The target is the bacterial alpha-galactosidase/6-phospho-beta-glucosidase of glycosyl hydrolase family 4, possibly as a single domain: MTKFSVVVAGGGSTFTPGIVLMLLVNQDRFPLRALKFYDNDGARQEVIAEACKVILKEKAPDIAFSYTTDPEVAFSDVDFVMAHIRVGKYPMRETG
The first template is a nanobody, with residues numbered sequentially along the chain: QVQLQESGGGLVQSGGSLRLSCAASRNILGDYTVGWYRQAPGNQRELVASITTRGRTNYVDSVKGRFTISRDIAENTVYLQMNSLNPEDTAVYYCKGSVILGDFELYYWGKGTQVTVSS

Folding the sequences together gives this model.
């Protein structure tokens, strides 16, 4: 089964831990090879991302995890963007 | 790495027609809602037309009767047939695939294709 690379838009958001848990329980439909966070607020993102990193190491260690404040890095080599419905308006750059 | 690739854009005179294609490099279009969006310079990206996994279509009022969205699941491609084009239709047209998982959207944009309608 093809595994996907996903970026969570707004990684410093209070919704982000919920997004991670949702992805983990939906791996049958949506298997992941990589997960990254993007947020322009690096300090808030770091707090949330480091907590999620612990969960991911325990529950899904085969998923490559990273986070960034650079949108060029964030949207490179990404199959899908994931965001909360009320906030999910981030544009996506050409990936190929 | 290309998830969605648009093609079929170009320069056309007012009253003319174009057919845009959105091809997925992975077999996902039957499982996702697909939409065509457009963005003219200085404006926000706006929905033009969408087609659900069950084939239900939706159009914004400004294109109803002129544009038709369709899909070919076997070819993993969604089309936008644009007829009776006018200069206000000039924009970059983007394909978007999406699925809803609870309160979250999982989506991807294509790179866009330019449509220019001359008077």
């Amino acid at each position: 089964m093809t595994k996907f690379s996903v970026v969570v838009a707004g990684g410093g958001s209070t919704f982000t831990p919920g997004i991670v848990l949702m992805l983990l329980v939906n791996q049958d439909r949506f298997p992941l090879r990589a997960l990254k966070f993007y947020d322009n607020d690096g300090a808030r993102q770091e707090v949330i991302a480091e907590a999620c990193k612990v969960i991911l190491k325990e529950k899904a260690p085969d998923i490559a995890f990273s986070y960034t404040t650079d949108p060029e890095v964030a949207f490179s080599d990404v199959d899908f963007v994931m965001a909360h419905i009320r906030v999910g308006k981030y544009p996506m750059r050409e990936t190929g | 790495q290309v998830q969605l690739q648009e093609s079929g854009g170009g320069l056309v005179q007012s009253g003319g027609s174009l057919r845009l294609s959105c091809a997925a490099s992975r077999n996902i279009l039957g499982d996702y809602t697909v939409g065509w969006y457009r963005q003219a310079p200085g404006n926000q990206r706006e929905l033009v037309a969408s087609i659900t996994t069950r084939g239900r279509t939706n159009y914004v009022d400004s294109v109803k009767g002129r544009f038709t969205i369709s899909r070919d699941i076997a070819e993993n491609t969604v089309y936008l047939q644009m007829n009776s084009l006018n200069p206000e239709d000039t924009a970059v047209y983007y394909c978007k695939g999406s699925v809803i998982l609870g309160d979250f959207e999982l989506y991807y944009w294509g790179k866009g294709t330019q449509v220019t309608v001359s008077s």
Every structure here is a computed model, and whether each change helped or hurt binding was likewise predicted by computation, never checked by measurement.

The first candidate paired two CDR3 swaps, G102F and L106Y. It is worth a look, because it was predicted to impair binding to the target. In the template, G102 only grazed the target's I85, while L106 sat among the target's V6, F30, F80 and M82, a greasy patch that suits leucine. The model found no dependable placement for the variant, so its new contacts can't be read. Tyrosine is bulkier and more polar than leucine, which may have fitted that patch poorly. The template stayed as it was.

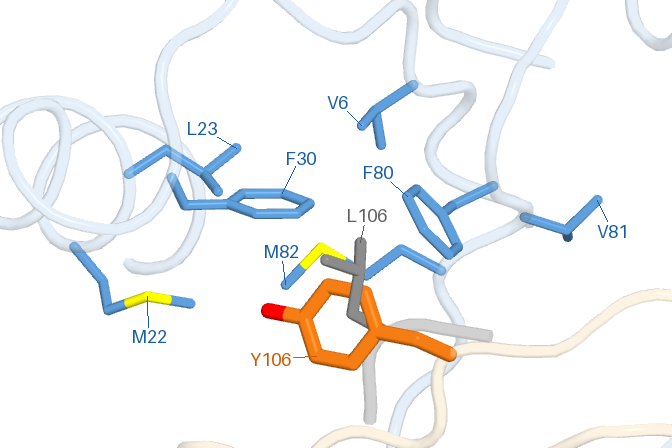
Close-up of L106Y, with the old side chain in gray, the new one in orange and target residues, including F30, F80 and M82, in blue. Only one of the repeated predictions is pictured each time, with dashes for its possible hydrogen bonds; the text follows the consensus of the predictions, so the two can differ.

The next candidate carried R26L and Y32F in CDR1 and L106S in CDR3. With these three swaps, the association of the binder with the target was predicted to deteriorate. R26 had rested against the target's T2 and F4, Y32 against F30 and F80, and L106 against the same greasy patch as before. None of the replacements could be placed with confidence. Serine is small and polar, so it probably gave up much of leucine's greasy contact, though the share owed to each swap is unknown. The template was kept.

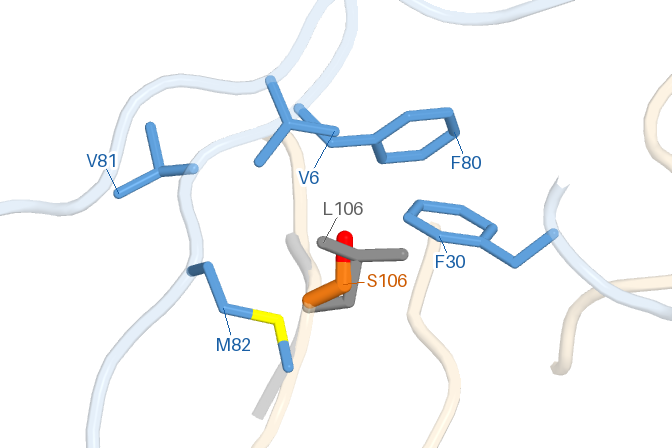
Close-up of L106S, with the target's V6, F30, F80, V81 and M82 drawn.

Another candidate combined Y32L in CDR1 with E105V and Y107I in CDR3. The modeled complex suggested that this trio, versus the template, loosened binding to the target. Before the change, E105 and Y107 held backbone-to-backbone hydrogen bonds with the target's A83 and V81, and the Y107 side chain also lay against V81. Y32 touched F30 and F80. Afterward no trustworthy pose emerged. Isoleucine lacks tyrosine's ring and hydroxyl, which may have weakened the hold near V81, but the three swaps were not separated. The template did not change.

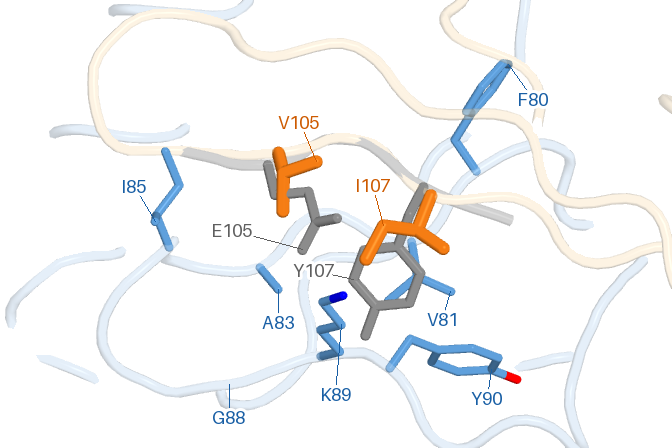
Close-up of Y107I and E105V, with target residues including F80, V81, A83 and Y90 drawn.

The next candidate made two CDR3 swaps, L101F and F104Y. As a variant of the template, it was predicted to be a stronger binder of the target. F101 kept the contact with the target's M22 that L101 had made. F104 had touched F15, I19, M22, M82, A83 and H84; Y104 kept I19, M22 and H84. Y32, unchanged itself, lost F30 and F80. The list of contacts grew shorter, so it does not explain the predicted gain, and neither swap can claim it alone. Both were carried forward into a new template.

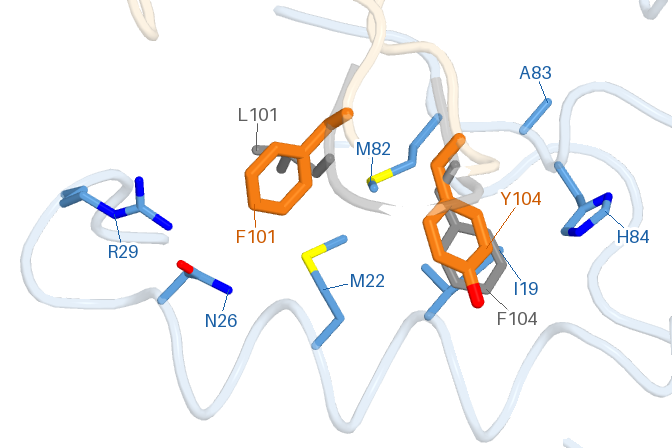
Close-up of F104Y and L101F, with target residues including I19, M22, M82 and H84 drawn.

On that template, a candidate brought in V99W and G102F, both in CDR3. The affinity conferred by this pair was predicted to trail that of the template. V99 had no steady contact with the target, and W99 gained one with F30. F102 did no more than G102 had, just brushing I85. One aromatic contact was added and none was recorded as lost, so the contacts leave the predicted drop unexplained. Neither swap was kept.

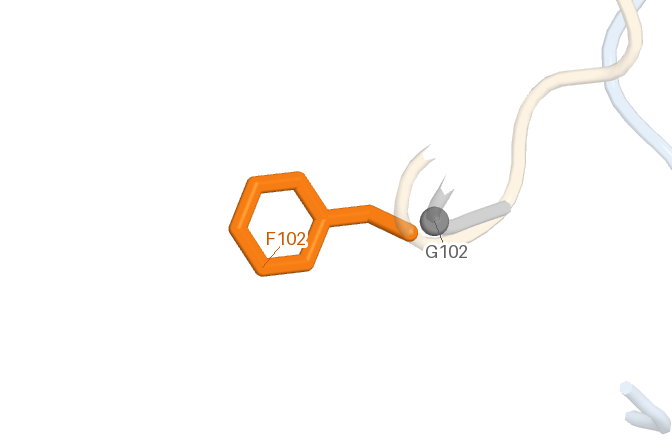
Close-up of G102F, where no target residue lies close enough to be drawn.

The next candidate joined I28N in CDR1 to V99I and I100P in CDR3. It is worth a look, because it was predicted to impair binding to the target. I28 had covered the target's F4 and F80, and N28 reached neither. I100 had touched I85, and P100 did not. I99 picked up F30, while the unchanged Y108 lost D79. Replacing greasy isoleucine with polar asparagine beside two phenylalanines was probably costly, although I100P may have contributed as much. The template stayed in place.

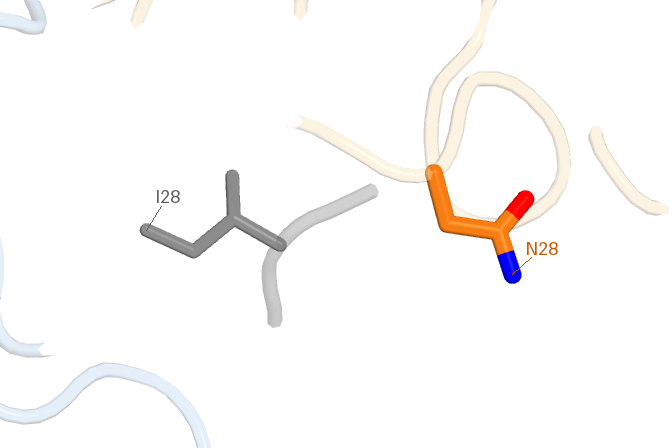
Close-up of I28N, with the old binder laid onto the new pose and no target residue close enough to be drawn.

A further candidate put R26G in CDR1 together with I100F in CDR3. With this pair, the association of the binder with the target was predicted to deteriorate. R26 had lain against the target's F4, and glycine, with no side chain, left that spot empty. The neighboring I28 also lost F80. F100 kept the I85 contact that I100 had made. The likeliest reading is that the lost CDR1 contacts outweighed an unchanged one in CDR3. Neither swap went forward.

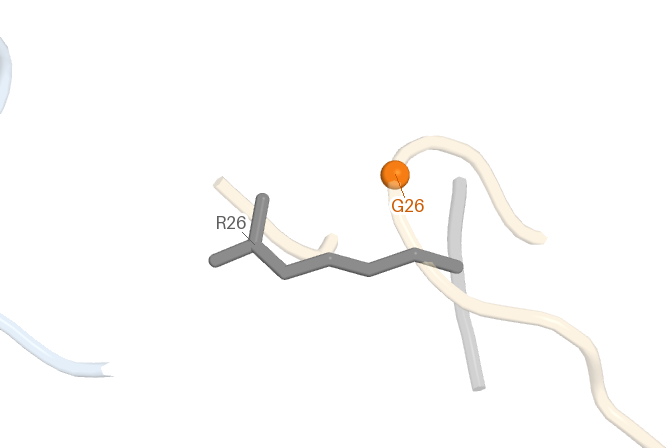
Close-up of R26G, with the old binder laid onto the new pose and no target residue close enough to be drawn.

The next candidate held L29Y in CDR1 and Y104L and Y107L in CDR3. The modeled complex suggested that these swaps, versus the template, loosened binding to the target by a wide margin. L29 had touched the target's R29 and F30. Y104 had covered I19, M22 and H84. Y107 had paired backbone to backbone with V81, lain against it, and used its side chain to hydrogen-bond the backbone of Y90. The variant could not be placed reliably. Leucine has neither ring nor hydroxyl, so two tyrosines' worth of mixed greasy and polar contact was probably lost. The template remained.

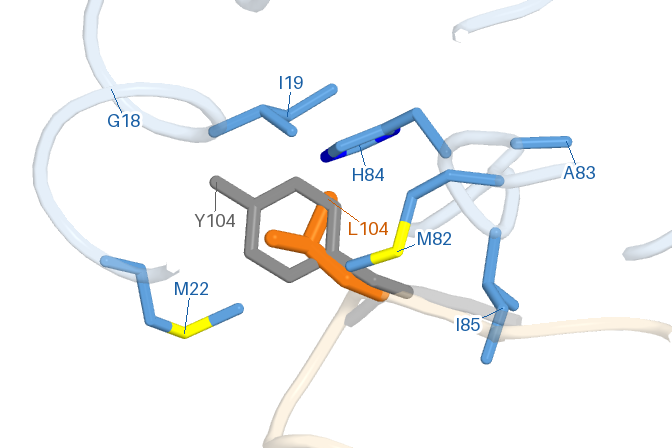
Close-up of Y104L, with target residues including I19, M22, M82 and H84 drawn.

Three CDR3 swaps made up the following candidate: D103E, Y104I and Y107R. As a variant of the template, it was predicted to be a far weaker binder of the target. D103 had touched the target's H84 and shared a backbone-to-backbone hydrogen bond with I85; Y104 and Y107 had the roles just described. Again the model offered no pose to rely on. Arginine puts a positive charge where a tyrosine had lain against greasy V81, a plausible part of the trouble, but the trio can't be untangled. Nothing was carried forward.

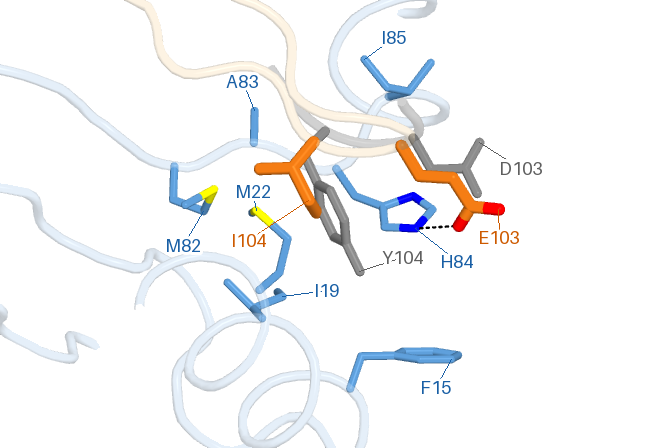
Close-up of Y104I and D103E, with target residues including F15, I19, M82, H84 and I85 drawn.

The next candidate changed G102F and L106T in CDR3. The affinity conferred by this pair was predicted to trail that of the template. Here F102 reached the target's M22. T106 kept F80 and M82 but let go of F30, which L106 had touched. Elsewhere F101 gained I19, and Y104 gained F15 and A83. With more contacts won than lost, the model gives no clear reason for the predicted decline. The template was unchanged.

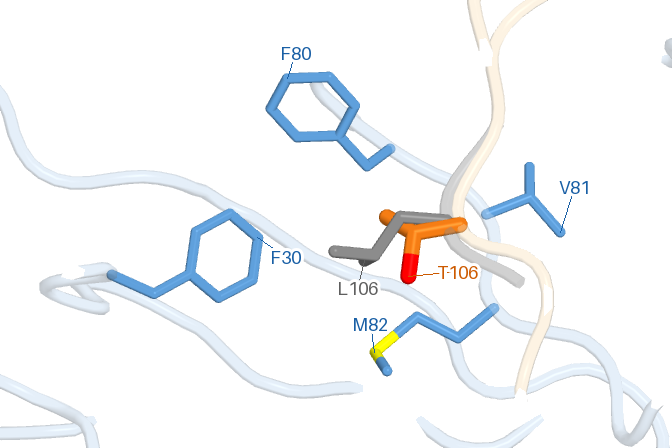
Close-up of L106T, with the target's F30, F80, V81 and M82 drawn.

Another candidate set R26E in CDR1 beside Y104L in CDR3. It is worth a look, because it was predicted to impair binding to the target severely. R26 had rested on the target's F4, and Y104 on I19, M22 and H84. No convincing placement came out of the model for either replacement. The loss of the aromatic ring at 104 is a reasonable suspect, as R26E also reversed a charge at the edge of the contact. The template was retained.

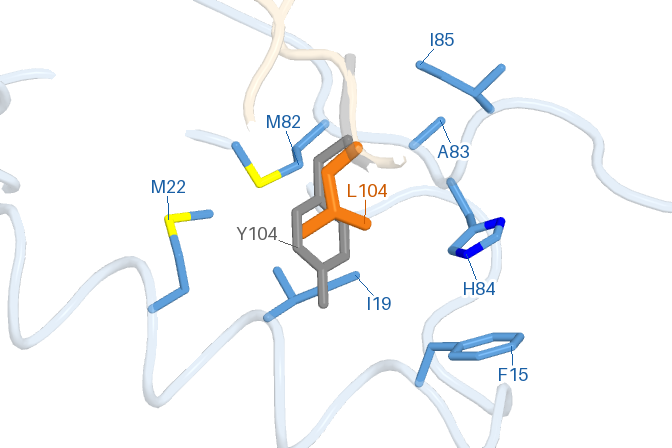
Close-up of Y104L, with target residues including F15, I19, M22 and H84 drawn.

The next candidate united V99W, G102F and L106T, all in CDR3. With these swaps, the association of the binder with the target was predicted to improve. W99 lay against the target's F30 and F80, F102 met M22, and T106 kept F80 and M82. F101 added I19, L23 and F30, while I100 lost I85 and Y108 lost D79. G102F and L106T without V99W had been predicted to weaken the same template, so the tryptophan made the difference in that company, perhaps by covering the phenylalanines that L106 had partly served. All three swaps entered the new template.

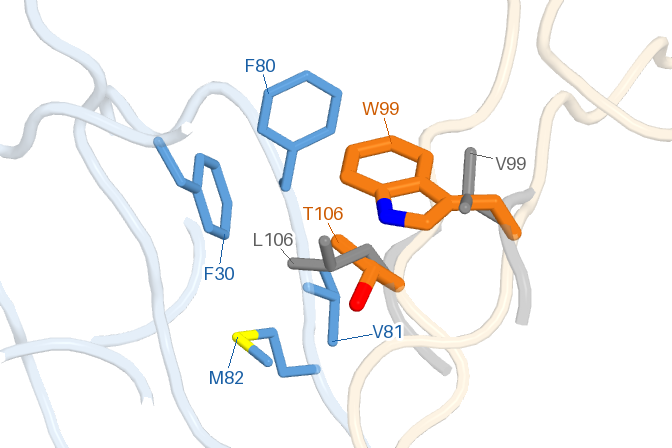
Close-up of L106T and V99W, with the target's F30, F80, V81 and M82 drawn.

A candidate built on that template carried F102V, Y104N and T106D in CDR3. The modeled complex suggested that the trio, versus the template, loosened binding to the target drastically. F102 had touched the target's M22; Y104 had spanned F15, I19, M82, A83 and H84; T106 had met F80 and M82. The variant gave no firm pose. Aspartate brings a negative charge to a greasy spot, and asparagine lacks an aromatic ring, so either could have hurt. The template stood.

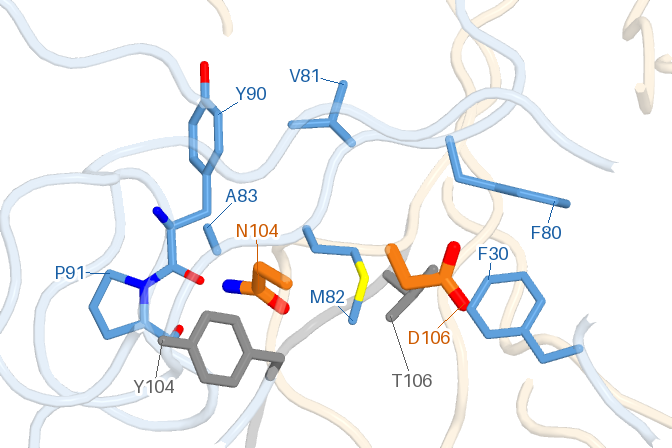
Close-up of Y104N and T106D, with the variant laid onto the earlier design's pose and target residues including F80, M82 and A83 drawn.

The next candidate matched I28N in CDR1 with I100F in CDR3. As a variant of the template, it was predicted to be a stronger binder of the target. I28 no longer had a steady contact in this template, and N28 had none either, so the polar swap had little to lose. I100 had only skimmed the target's I85, whereas F100 settled against it, probably helped by its larger greasy surface. F102 also gained I19, and Y108 regained D79. Both swaps were carried forward.

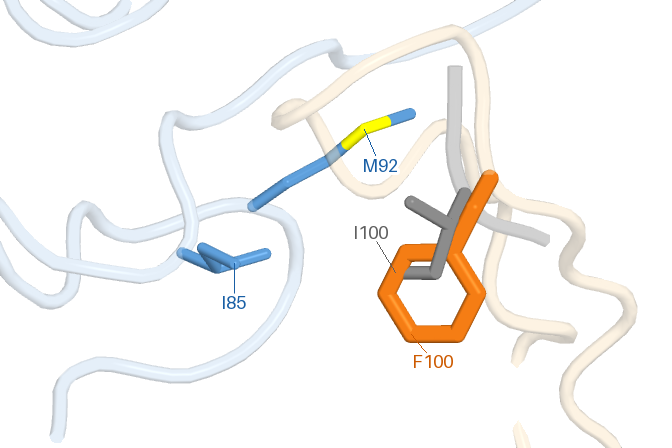
Close-up of I100F, with the target's I85 and M92 drawn.

Two CDR1 swaps, G30S and Y32L, formed the following candidate. The affinity conferred by this pair was predicted to trail that of the template by a long way. G30 had made no steady contact, and Y32 had touched only the target's F80. The variant's pose was too uncertain to interpret. One modest contact at stake does not account for so large a predicted fall. The template was left alone.

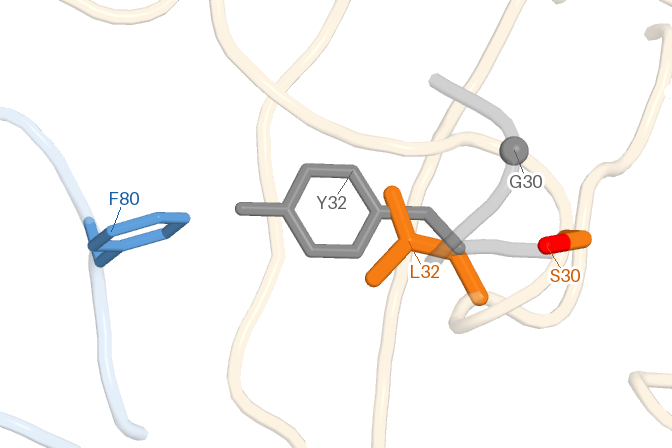
Close-up of Y32L and G30S, with the target's F80 drawn.

The next candidate held three CDR1 swaps, R26G, G30S and Y32L. It is worth a look, because it was predicted to improve binding to the target. R26 had no steady contact in this template, and neither G26 nor S30 made one. L32 gave up F80, and Y108 lost D79, while the framework residue W109 gained the target's E94. Since G30S and Y32L alone had been predicted to do great harm, R26G made the difference alongside them. The contacts do not show why. All three swaps were carried forward.

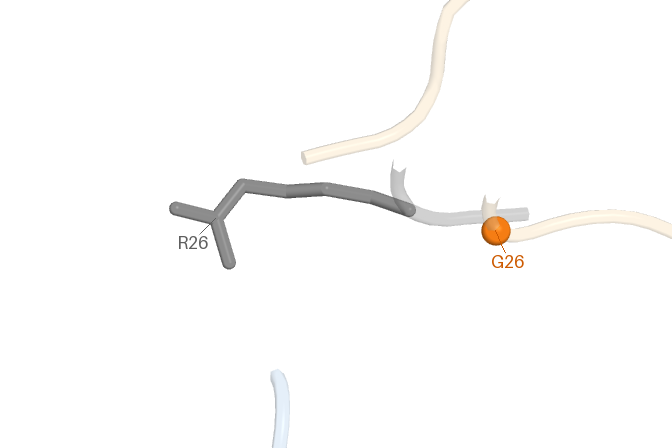
Close-up of R26G, where no target residue lies close enough to be drawn.

That candidate was the best design overall, predicted to bind far better than the starting nanobody, and its modeled interface was a confident one: QVQLQESGGGLVQSGGSLRLSCAASGNNLSDLTVGWYRQAPGNQRELVASITTRGRTNYVDSVKGRFTISRDIAENTVYLQMNSLNPEDTAVYYCKGSWFFFDYETYYWGKGTQVTVSS

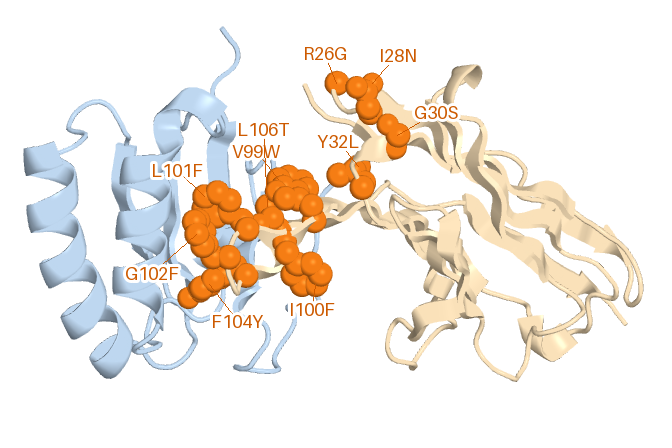
The whole final complex, with the target in pale blue, the binder in pale orange and the side chains that differ from the start as orange spheres.

Taken together, the predictions favor a binder that meets this target mainly through CDR3, with aromatic side chains laid over a largely greasy surface. F101 and F102 covered the target's I19 and M22, with F101 extending to L23, N26, F30 and M82. W99 met F80, and F100 met I85. Phenylalanine at 102 paid off only in the company of W99 and T106.

Position 104 called for tyrosine once it was in place: leucine, isoleucine and asparagine all appeared in candidates predicted to be far worse, though always beside other swaps. Tyrosine is also the safer choice at 107, where isoleucine, leucine and arginine fared badly in mixed company. D103, E105 and Y107 shared backbone hydrogen bonds with the target's I85, A83 and V81, and the candidates that altered them were all predicted to be worse. At 106, threonine worked beside W99 and F102, while tyrosine, serine and especially charged aspartate came with predicted losses.

CDR1 made no steady side-chain contact that the final model relied on, yet it was not free to vary. N28 and G26 fared well only after the residues they replaced had lost their contacts, and L32 with S30 only alongside G26. The predictions therefore advise against charge or lost aromatic rings in the CDR3 core, and against judging a swap apart from its partners.